Reading a Minibinder Interface on a Cyanobacterial Protein

A tryptophan on a beta strand sits at the heart of this site, with a helical surface to one side and backbone available for strand pairing to the other. It belongs to our target, a putative restriction endonuclease domain-containing protein from Cyanobacteriota. All structures and outcomes here are computed, not measured, and real binding may differ.

Target sequence: MKSVAKIPLPEFLSQPNIEASPAWELINGQAIQKPMPTLFHSRLQRNLVNYINQHTDQFEAVQELRCLVPPYSPVPDVAIINCDRLADEDGPFNGAPDWLIEIRSPDQNTLDLQKKILHCLSNGTQLAWLIDISRQPWR

Starting minibinder, 69 residues: VPKRIRTTPIGRPPEKPDEDLTPEERARRRPRRELVALSAEAAEALGFDVTVTIYDVNGSIVRIRTFNR

Co-folded model of the target and the binder:
């Protein structure tokens, strides 16, 4: 059995297909492609972004923004960033968002989501949400 | 069925008084409090039956369950 070498962030960022649809993230040295959203995922994500942007002038919610949090490069479903930290230059965000929201898909590994979340929290993120959409029979 | 939100806090150190903070810590506390308040309002406005697991820098993990009925 052989360990897989961790991908350095500069090498990952040089790869041509990381901004596919869905995008690739670098999490703990591994390139992981995000799942395609389902209808309920997309609606919840849209509703959160709309609500947040309508209820604050201090923070901005953006969708699917690449964040550079060395040695990781997450692409949160929603990133909420204090407006004072946003530059006028287009591109990825240099840093961890102030608040990130991840909506879990059925095929996502919990440990990989937690690695992303905990790394961001150690690097400036103040709040992280992991959302599970569920419907349970009332019986 | 009315909407119901339930919060279950898990382990949290007490917050220091503002006077015990460095200037840098104090400057970060106000935006953090505003962010937390915004997040609580957003959670109440969710239109889905979801579970939200909330992580913060103090090691708190809180689960909120909302109902859409």
């Amino acid at each position: 059995m052989k360990s897989v070498a961790k991908i350095p962030l500069p090498e990952f960022l040089s790869q041509p297909n990381i901004e596919a649809s869905p995008a690739w993230e670098l999490i703990n040295g591994q390139a992981i492609q995000k799942p395609m959203p389902t209808l309920f995922h997309s609606r919840l994500q849209r509703n959160l972004v709309n609500y947040i942007n309508q209820h604050t002038d201090q923070f901005e919610a953006v969708q699917e923004l690449r964040c550079l949090v060395p040695p990781y490069s997450p692409v949160p479903d929603v990133a909420i960033i204090n407006c004072d930290r946003l530059a006028d230059e287009d591109g990825p965000f240099n840093g961890a968002p102030d608040w990130l929201i991840e909506i879990r898909s059925p095929d996502q590994n919990t440990l990989d989501l937690q690695k992303k979340i905990l790394h961001c929290l150690s690097n400036g993120t103040q709040l992280a949400w992991l959302i599970d959409i569920s419907r349970q029979p009332w019986r | 069925v009315p909407k119901r939100i339930r919060t279950t806090p898990i382990g949290r150190p007490p917050e220091k008084p503002d006077e015990d903070l460095t200037p840098e810590e104090r400057a970060r506390r106000r935006p953090r409090r505003e962010l937390v308040a915004l997040s609580a309002e957003a959670a109440e406005a969710l239109g889905f039956d979801v579970t939200v697991t909330i992580y913060d820098v103090n090691g708190s993990i809180v689960r909120i369950r909302t109902f859409n009925r």

That tryptophan is Trp129. The binder's helix lies across it and the target's Trp99, Tyr51 and Phe59, while the binder's second strand pairs with the target backbone at Ala128, Leu130 and Asp132. Each mutant is made from, and compared with, the current lead, initially this design.

After V50I, how well does this binder bind?

Result: Probably less well than before. On the binder's second strand, isoleucine meets the same target residues as valine, Ile131 and Ile133. Binder Asp49 gains a salt bridge to target Arg135, but binder Tyr55 loses its hydrogen bond to target Gln114. The extra bulk may disturb how the strand sits.

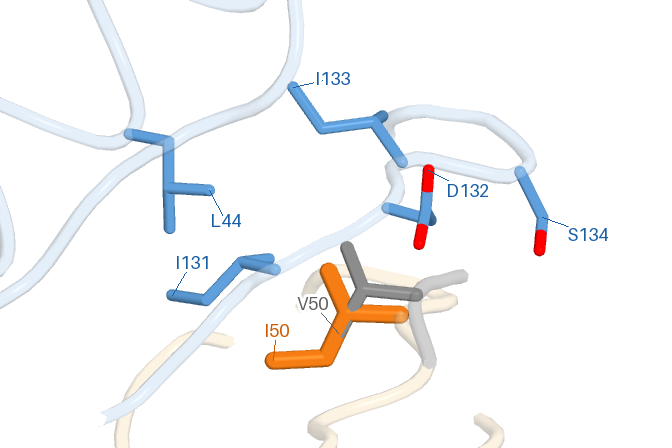
V50I beside target Leu44, Ile131 and Ile133, with the old side chain gray, the new one orange and target residues blue. Only one of the repeated predictions is pictured each time, with dashes for its possible hydrogen bonds; the text follows the consensus of the predictions, so the two can differ.

Does the A43I mutant still hold onto the target as well as before?

Result: Yes, and it is predicted to hold even better. This helix position rests against target Trp129 in both versions, and isoleucine plausibly covers more of the ring than alanine can. This mutant becomes the current lead.

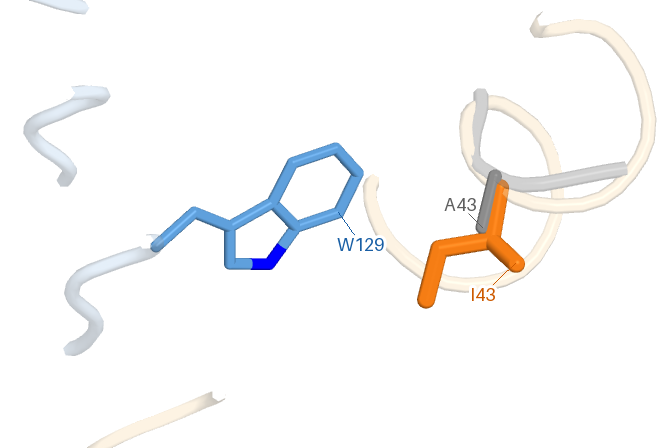
A43I beside target Trp129.

Is the mutant with P31Q, E41R and R63V predicted to bind more strongly?

Result: No, it appears comparable. In the binder's helix, Gln31 lies against target Phe59, which proline only grazed, and hydrogen bonds to target Asp98. Binder Arg41 leans on target Tyr51, while position 63, on the third strand, stays out of contact. The added contacts bring no clear gain, so the current lead stays.

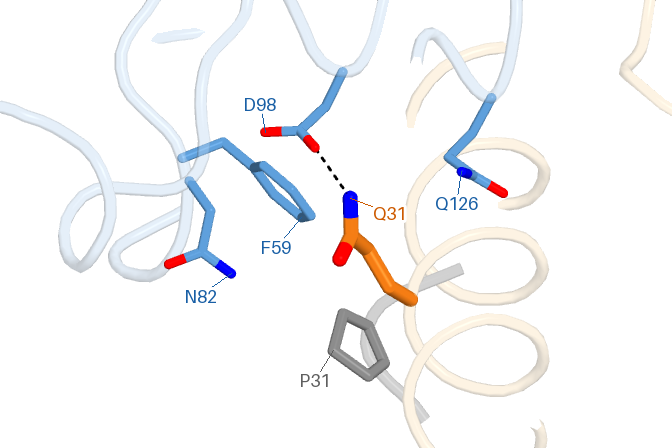
P31Q with target Phe59, Asn82, Asp98 and Gln126.

After E41N, how well does this binder bind?

Result: Probably about as well as before. A glancing contact between this helix position and target Tyr51 becomes a hydrogen bond from the binder's backbone. The side chain seems to matter little, and glutamate is kept.

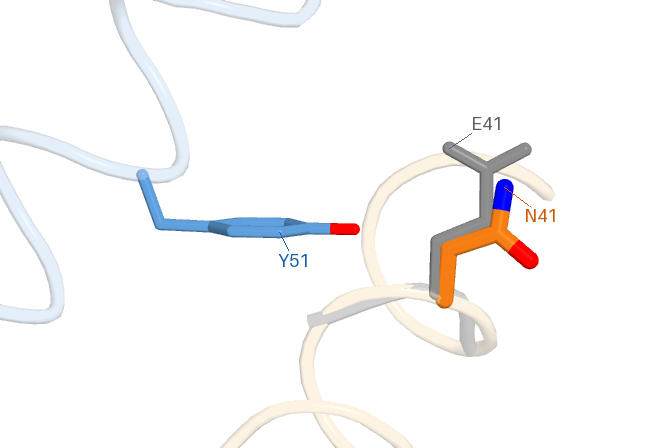
E41N beside target Tyr51.

With R32Q, L35Q and D56L, does the binder hold on as well as before?

Result: No, it is expected to hold less well. Binder Leu35 nestles among target Phe59, Asp98 and Trp99, whereas glutamine meets target Leu127 instead, and nearby binder Leu38 loses its packing. Binder positions 32 and 56 remain marginal. Putting a polar group in a largely aromatic patch is a likely cost, though it is not tested alone.

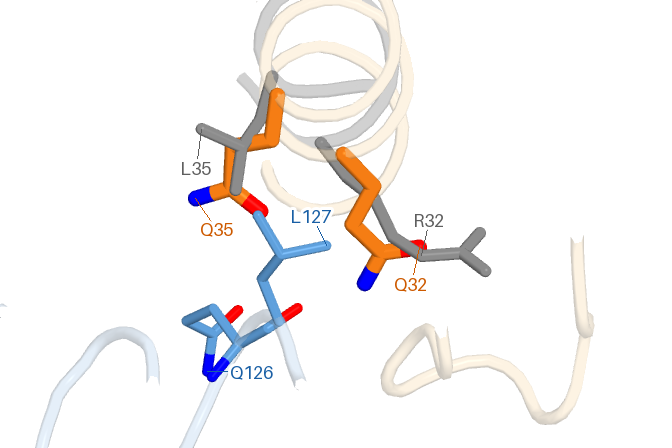
L35Q and R32Q with target Gln126 and Leu127, the old binder laid onto the new pose.

Is the mutant with P31Q, R32L and R63V predicted to bind more strongly?

Result: Yes, it appears to bind far more strongly. In the helix, Leu32 settles against target Gln126, which arginine only brushed. Binder Gln31 now hydrogen bonds to target Asn82, Asp98 and Gln126, and binder Arg28 to target Gly124 and Gln126. Binder Val63 makes no lasting contact.

P31Q and R63V gave no gain alongside E41R, which suggests that Leu32 helps seat this polar network, perhaps in cooperation with Gln31. All three changes enter the current lead.

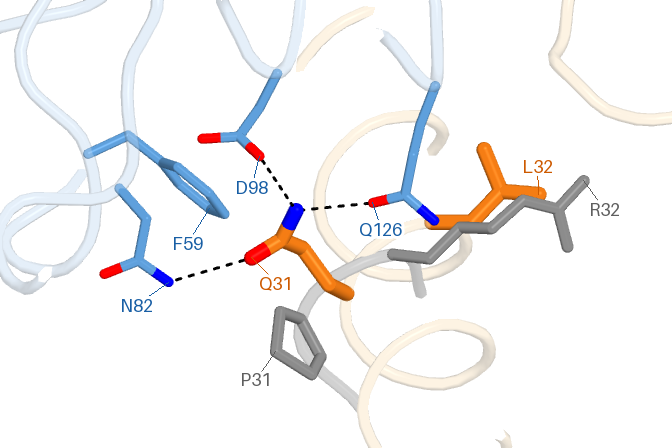
P31Q and R32L with target Phe59, Asn82, Asp98 and Gln126.

After S39I, how well does this binder bind?

Result: Probably far less well than before. The helix's Ser39 fits against target Trp99 and Trp129 and hydrogen bonds to the latter. Isoleucine reaches target Ile52 but gives up that bond, and binder Arg28 and Gln31 lose hydrogen bonds too. A bulky branch here may lever the helix out of place.

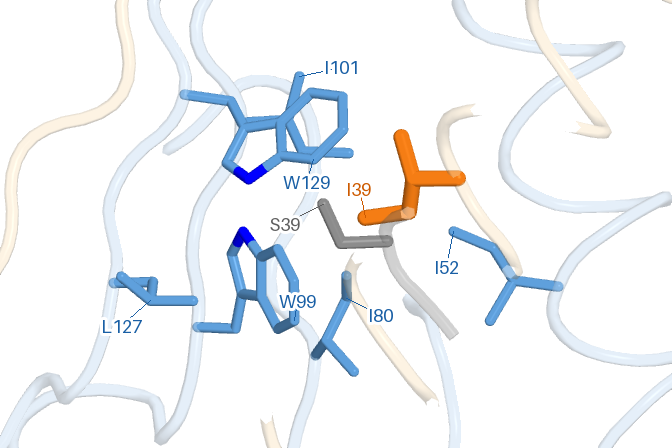
S39I among target Ile52, Trp99, Leu127 and Trp129.

Does the R69Y mutant still hold onto the target as well as before?

Result: No, its predicted hold is weaker. Neither side chain at the binder's last position has a stable target partner. Contacts change elsewhere, including loss of the hydrogen bond between binder Ser39 and target Trp129, but nothing local explains the outcome.

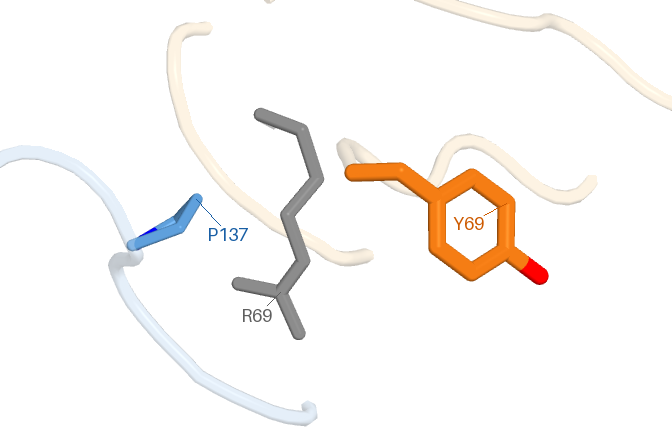
R69Y with target Pro137.

Is the mutant with E34A, R65I and R69E predicted to bind more strongly?

Result: Yes, it appears to, and it sits differently on the target. Binder Arg65 had no stable partner, but Ile65 lies against target Trp129 and Ile131 and pairs with the target backbone at Leu130 and Asp132. The binder's third strand thus takes over the edge that its second strand held.

Isoleucine favors strands and suits this nonpolar surface, which may encourage the switch. Credit is uncertain, however, since Ala34 in the helix also closes onto target Phe59, and binder Glu69, though out of contact, reverses a charge. This mutant becomes the current lead.

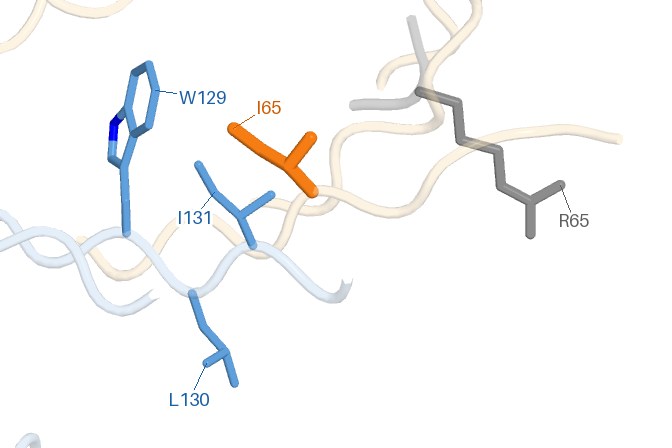
R65I with target Trp129, Leu130 and Ile131, the old binder laid onto the new pose.

After V1W, A34S and I65V, how well does this binder bind?

Result: Probably about as well as before. Binder Val65 keeps the backbone pairing and target Ile131 but no longer reaches Trp129. Binder Ser34 still meets target Phe59, and the new terminal tryptophan finds target Gln114, Ile117 and Leu118. Gains and losses may cancel, and the current lead stays.

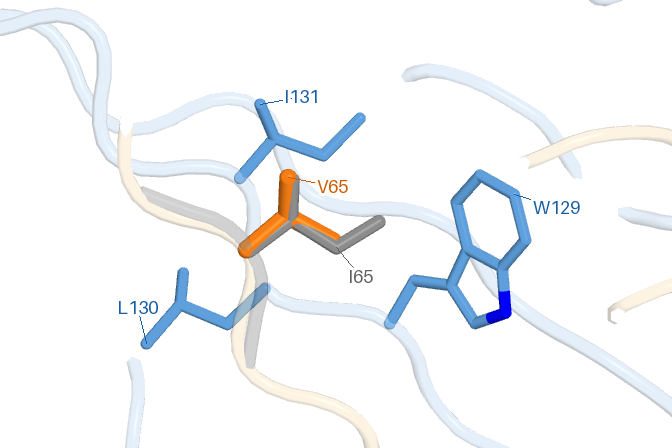
I65V with target Trp129, Leu130 and Ile131.

Does the A42S mutant still hold onto the target as well as before?

Result: Yes, about as well, by prediction. Serine is nearly as small as alanine and keeps this helix position against target Tyr51 and Trp129. The change is not carried forward.

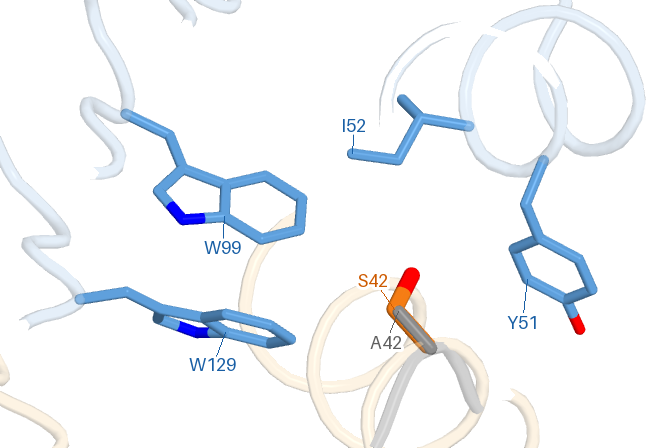
A42S among target Tyr51, Ile52, Trp99 and Trp129.

Is the mutant with I43V, A45Q and S60N predicted to bind more strongly?

Result: No, it appears to bind more weakly. The helix changes keep their target partners, Trp129 and Tyr51. On the third strand, however, Asn60 loses serine's hydrogen bond to the backbone of target Thr125 and its contact with Gln126. The binder returns to pairing through its second strand, so Ser60 may help secure the third, though the other changes could contribute.

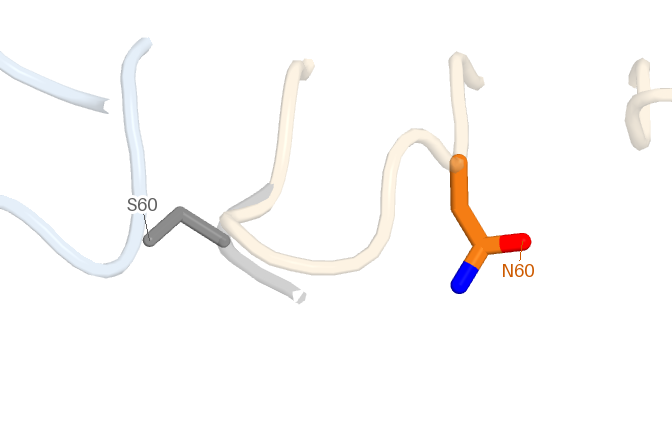
S60N, the old binder laid onto the new pose, with no target residue near enough to draw.

After V57I, how well does this binder bind?

Result: Probably about as well as before. Valine on the second strand rests on target Leu121, while isoleucine only skims it and Leu118. This contact seems peripheral, and valine stays.

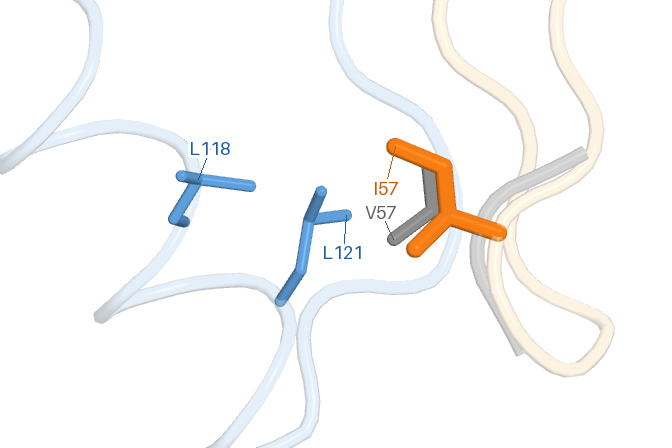
V57I with target Leu118 and Leu121.

With R28F, V62Y and I65K, does the binder hold on as well as before?

Result: No, its modelled hold is weaker. Binder Phe28 preserves arginine's contacts with target Gln126, and binder Tyr62 gives up only faint ones. Binder Lys65 loses both the nonpolar contacts and the backbone pairing of isoleucine as the binder moves. Arginine was also disengaged here, suggesting that long, charged side chains suit this position poorly.

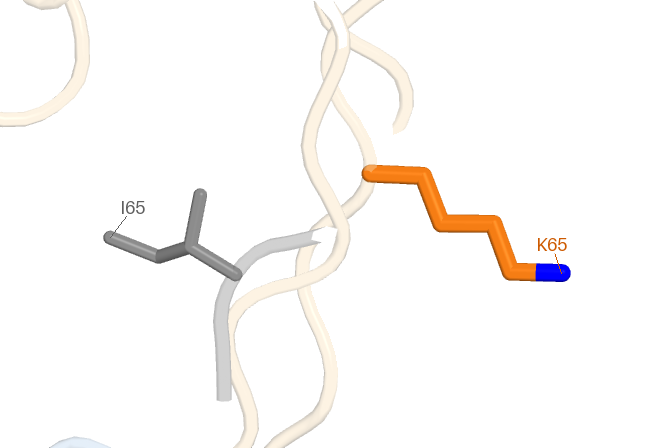
I65K, the old binder laid onto the new pose, with no target residue near enough to draw.

Is the mutant with P2E, A42M and F48M predicted to bind more strongly?

Result: No, it appears weaker. Binder Met42 adds contacts with target Ile52 and Trp99, but its helix neighbors Leu38 and Leu46 lose target His55 and Leu48, perhaps through crowding. In the binder's loop, Met48 only grazes target Phe40, where phenylalanine covered both it and Pro137. Binder position 2 remains out of contact. Either methionine could be responsible.

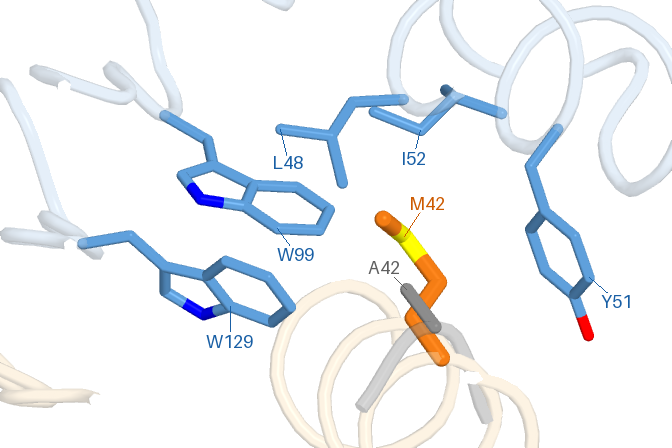
A42M among target Leu48, Tyr51, Ile52, Trp99 and Trp129.

After A45V, F48I and V63Y, how well does this binder bind?

Result: Probably far less well than before. Val45 in the helix adds target Asn47 and Leu48, but Ile48 in the loop loses target Phe40 and Pro137. In the current lead, Val63 pairs with target Ala128 and Leu130 and touches Trp129; tyrosine does neither, and the second strand resumes pairing. These losses presumably outweigh the added helix contact.

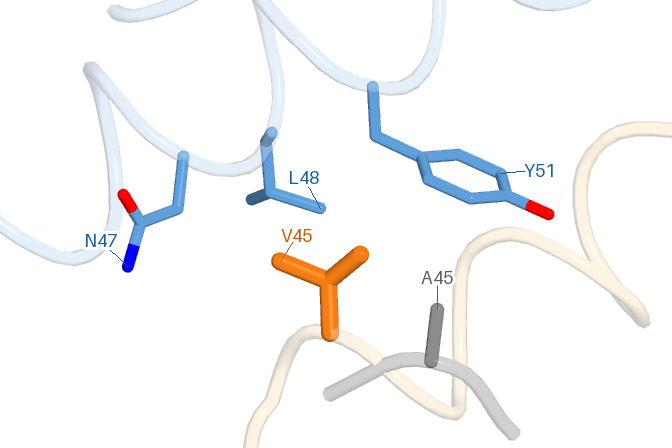
A45V with target Asn47, Leu48 and Tyr51.

Does the V63W mutant still hold onto the target as well as before?

Result: No, it is predicted to hold far less well. This change alone removes position 63's backbone pairing and its contact with target Trp129. The binder repositions, and its Ser39 hydrogen bond and Ala42 contact with that ring disappear. A large aromatic probably cannot fit here, which agrees with the tyrosine mutant.

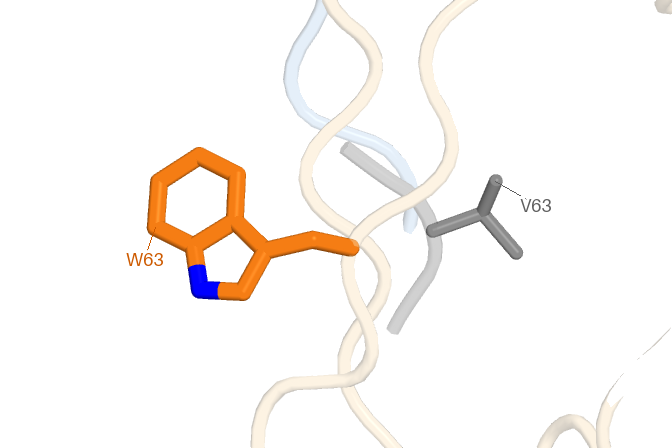
V63W, the old binder laid onto the new pose, with no target residue near enough to draw.

Is the mutant with Q31M, A34M and F48W predicted to bind more strongly?

Result: No, it appears to bind more weakly. Binder Met31 occupies glutamine's place but cannot reproduce its hydrogen bonds to target Asn82, Asp98 and Gln126. Binder Met34 still meets target Phe59, and binder Trp48 adds target Trp138, while binder Phe67 loses target Ile131. The missing hydrogen bonds are a plausible cause, though not an isolated one.

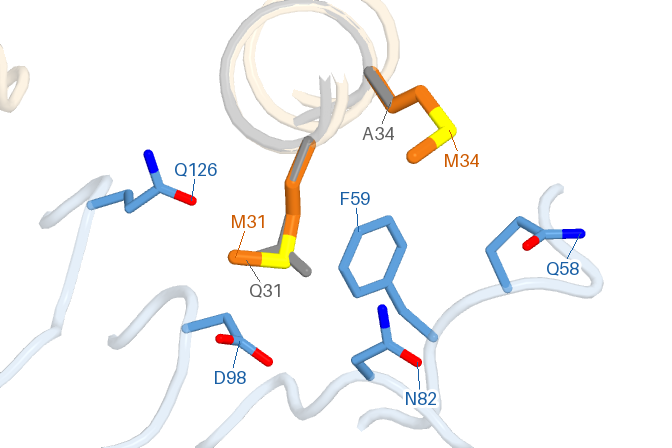
Q31M and A34M with target Gln58, Phe59, Asn82, Asp98 and Gln126.

The best design overall is the current lead, carrying P31Q, R32L, E34A, A43I, R63V, R65I and R69E. It is predicted to bind far better than the start, with a confidently modelled interface.

Final sequence: VPKRIRTTPIGRPPEKPDEDLTPEERARRRQLRALVALSAEAIEALGFDVTVTIYDVNGSIVVIITFNE

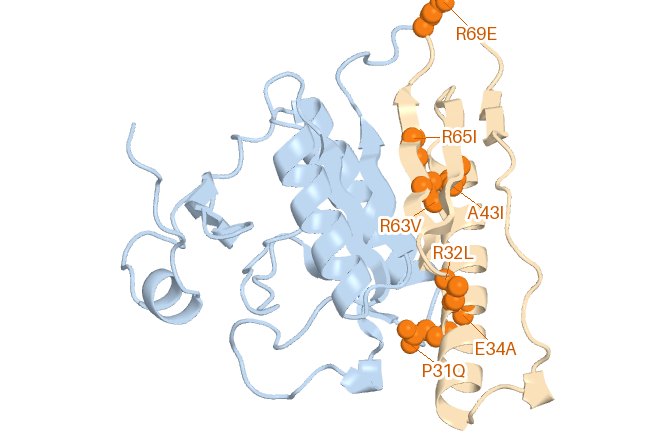
The final complex, target pale blue and binder pale orange, with side chains that differ from the start as orange spheres.

What does this target want from a binder? The predictions favor a helix with nonpolar side chains on the target's aromatic surface: Leu35 and Leu38 against target Trp99, and Ile43 against target Trp129. Between them, small residues are favored, with a hydrogen-bonding serine at binder position 39 and alanine or serine at 42. Earlier in the helix, Gln31 and Leu32 together suit the target's polar patch of Asn82, Asp98 and Gln126.

The predictions also favor a strand paired along target Gln126 to Asp132, with serine at binder position 60, valine at 63 and isoleucine or valine at 65, while binder Phe48 and Phe67 cover target Phe40 and Pro137. They argue most clearly against bulk at binder position 39 and a large aromatic at 63. Less certainly, because the changes came in groups, they disfavor a polar residue at 35, a positive charge at 65 and the loss of hydrogen bonding at 31.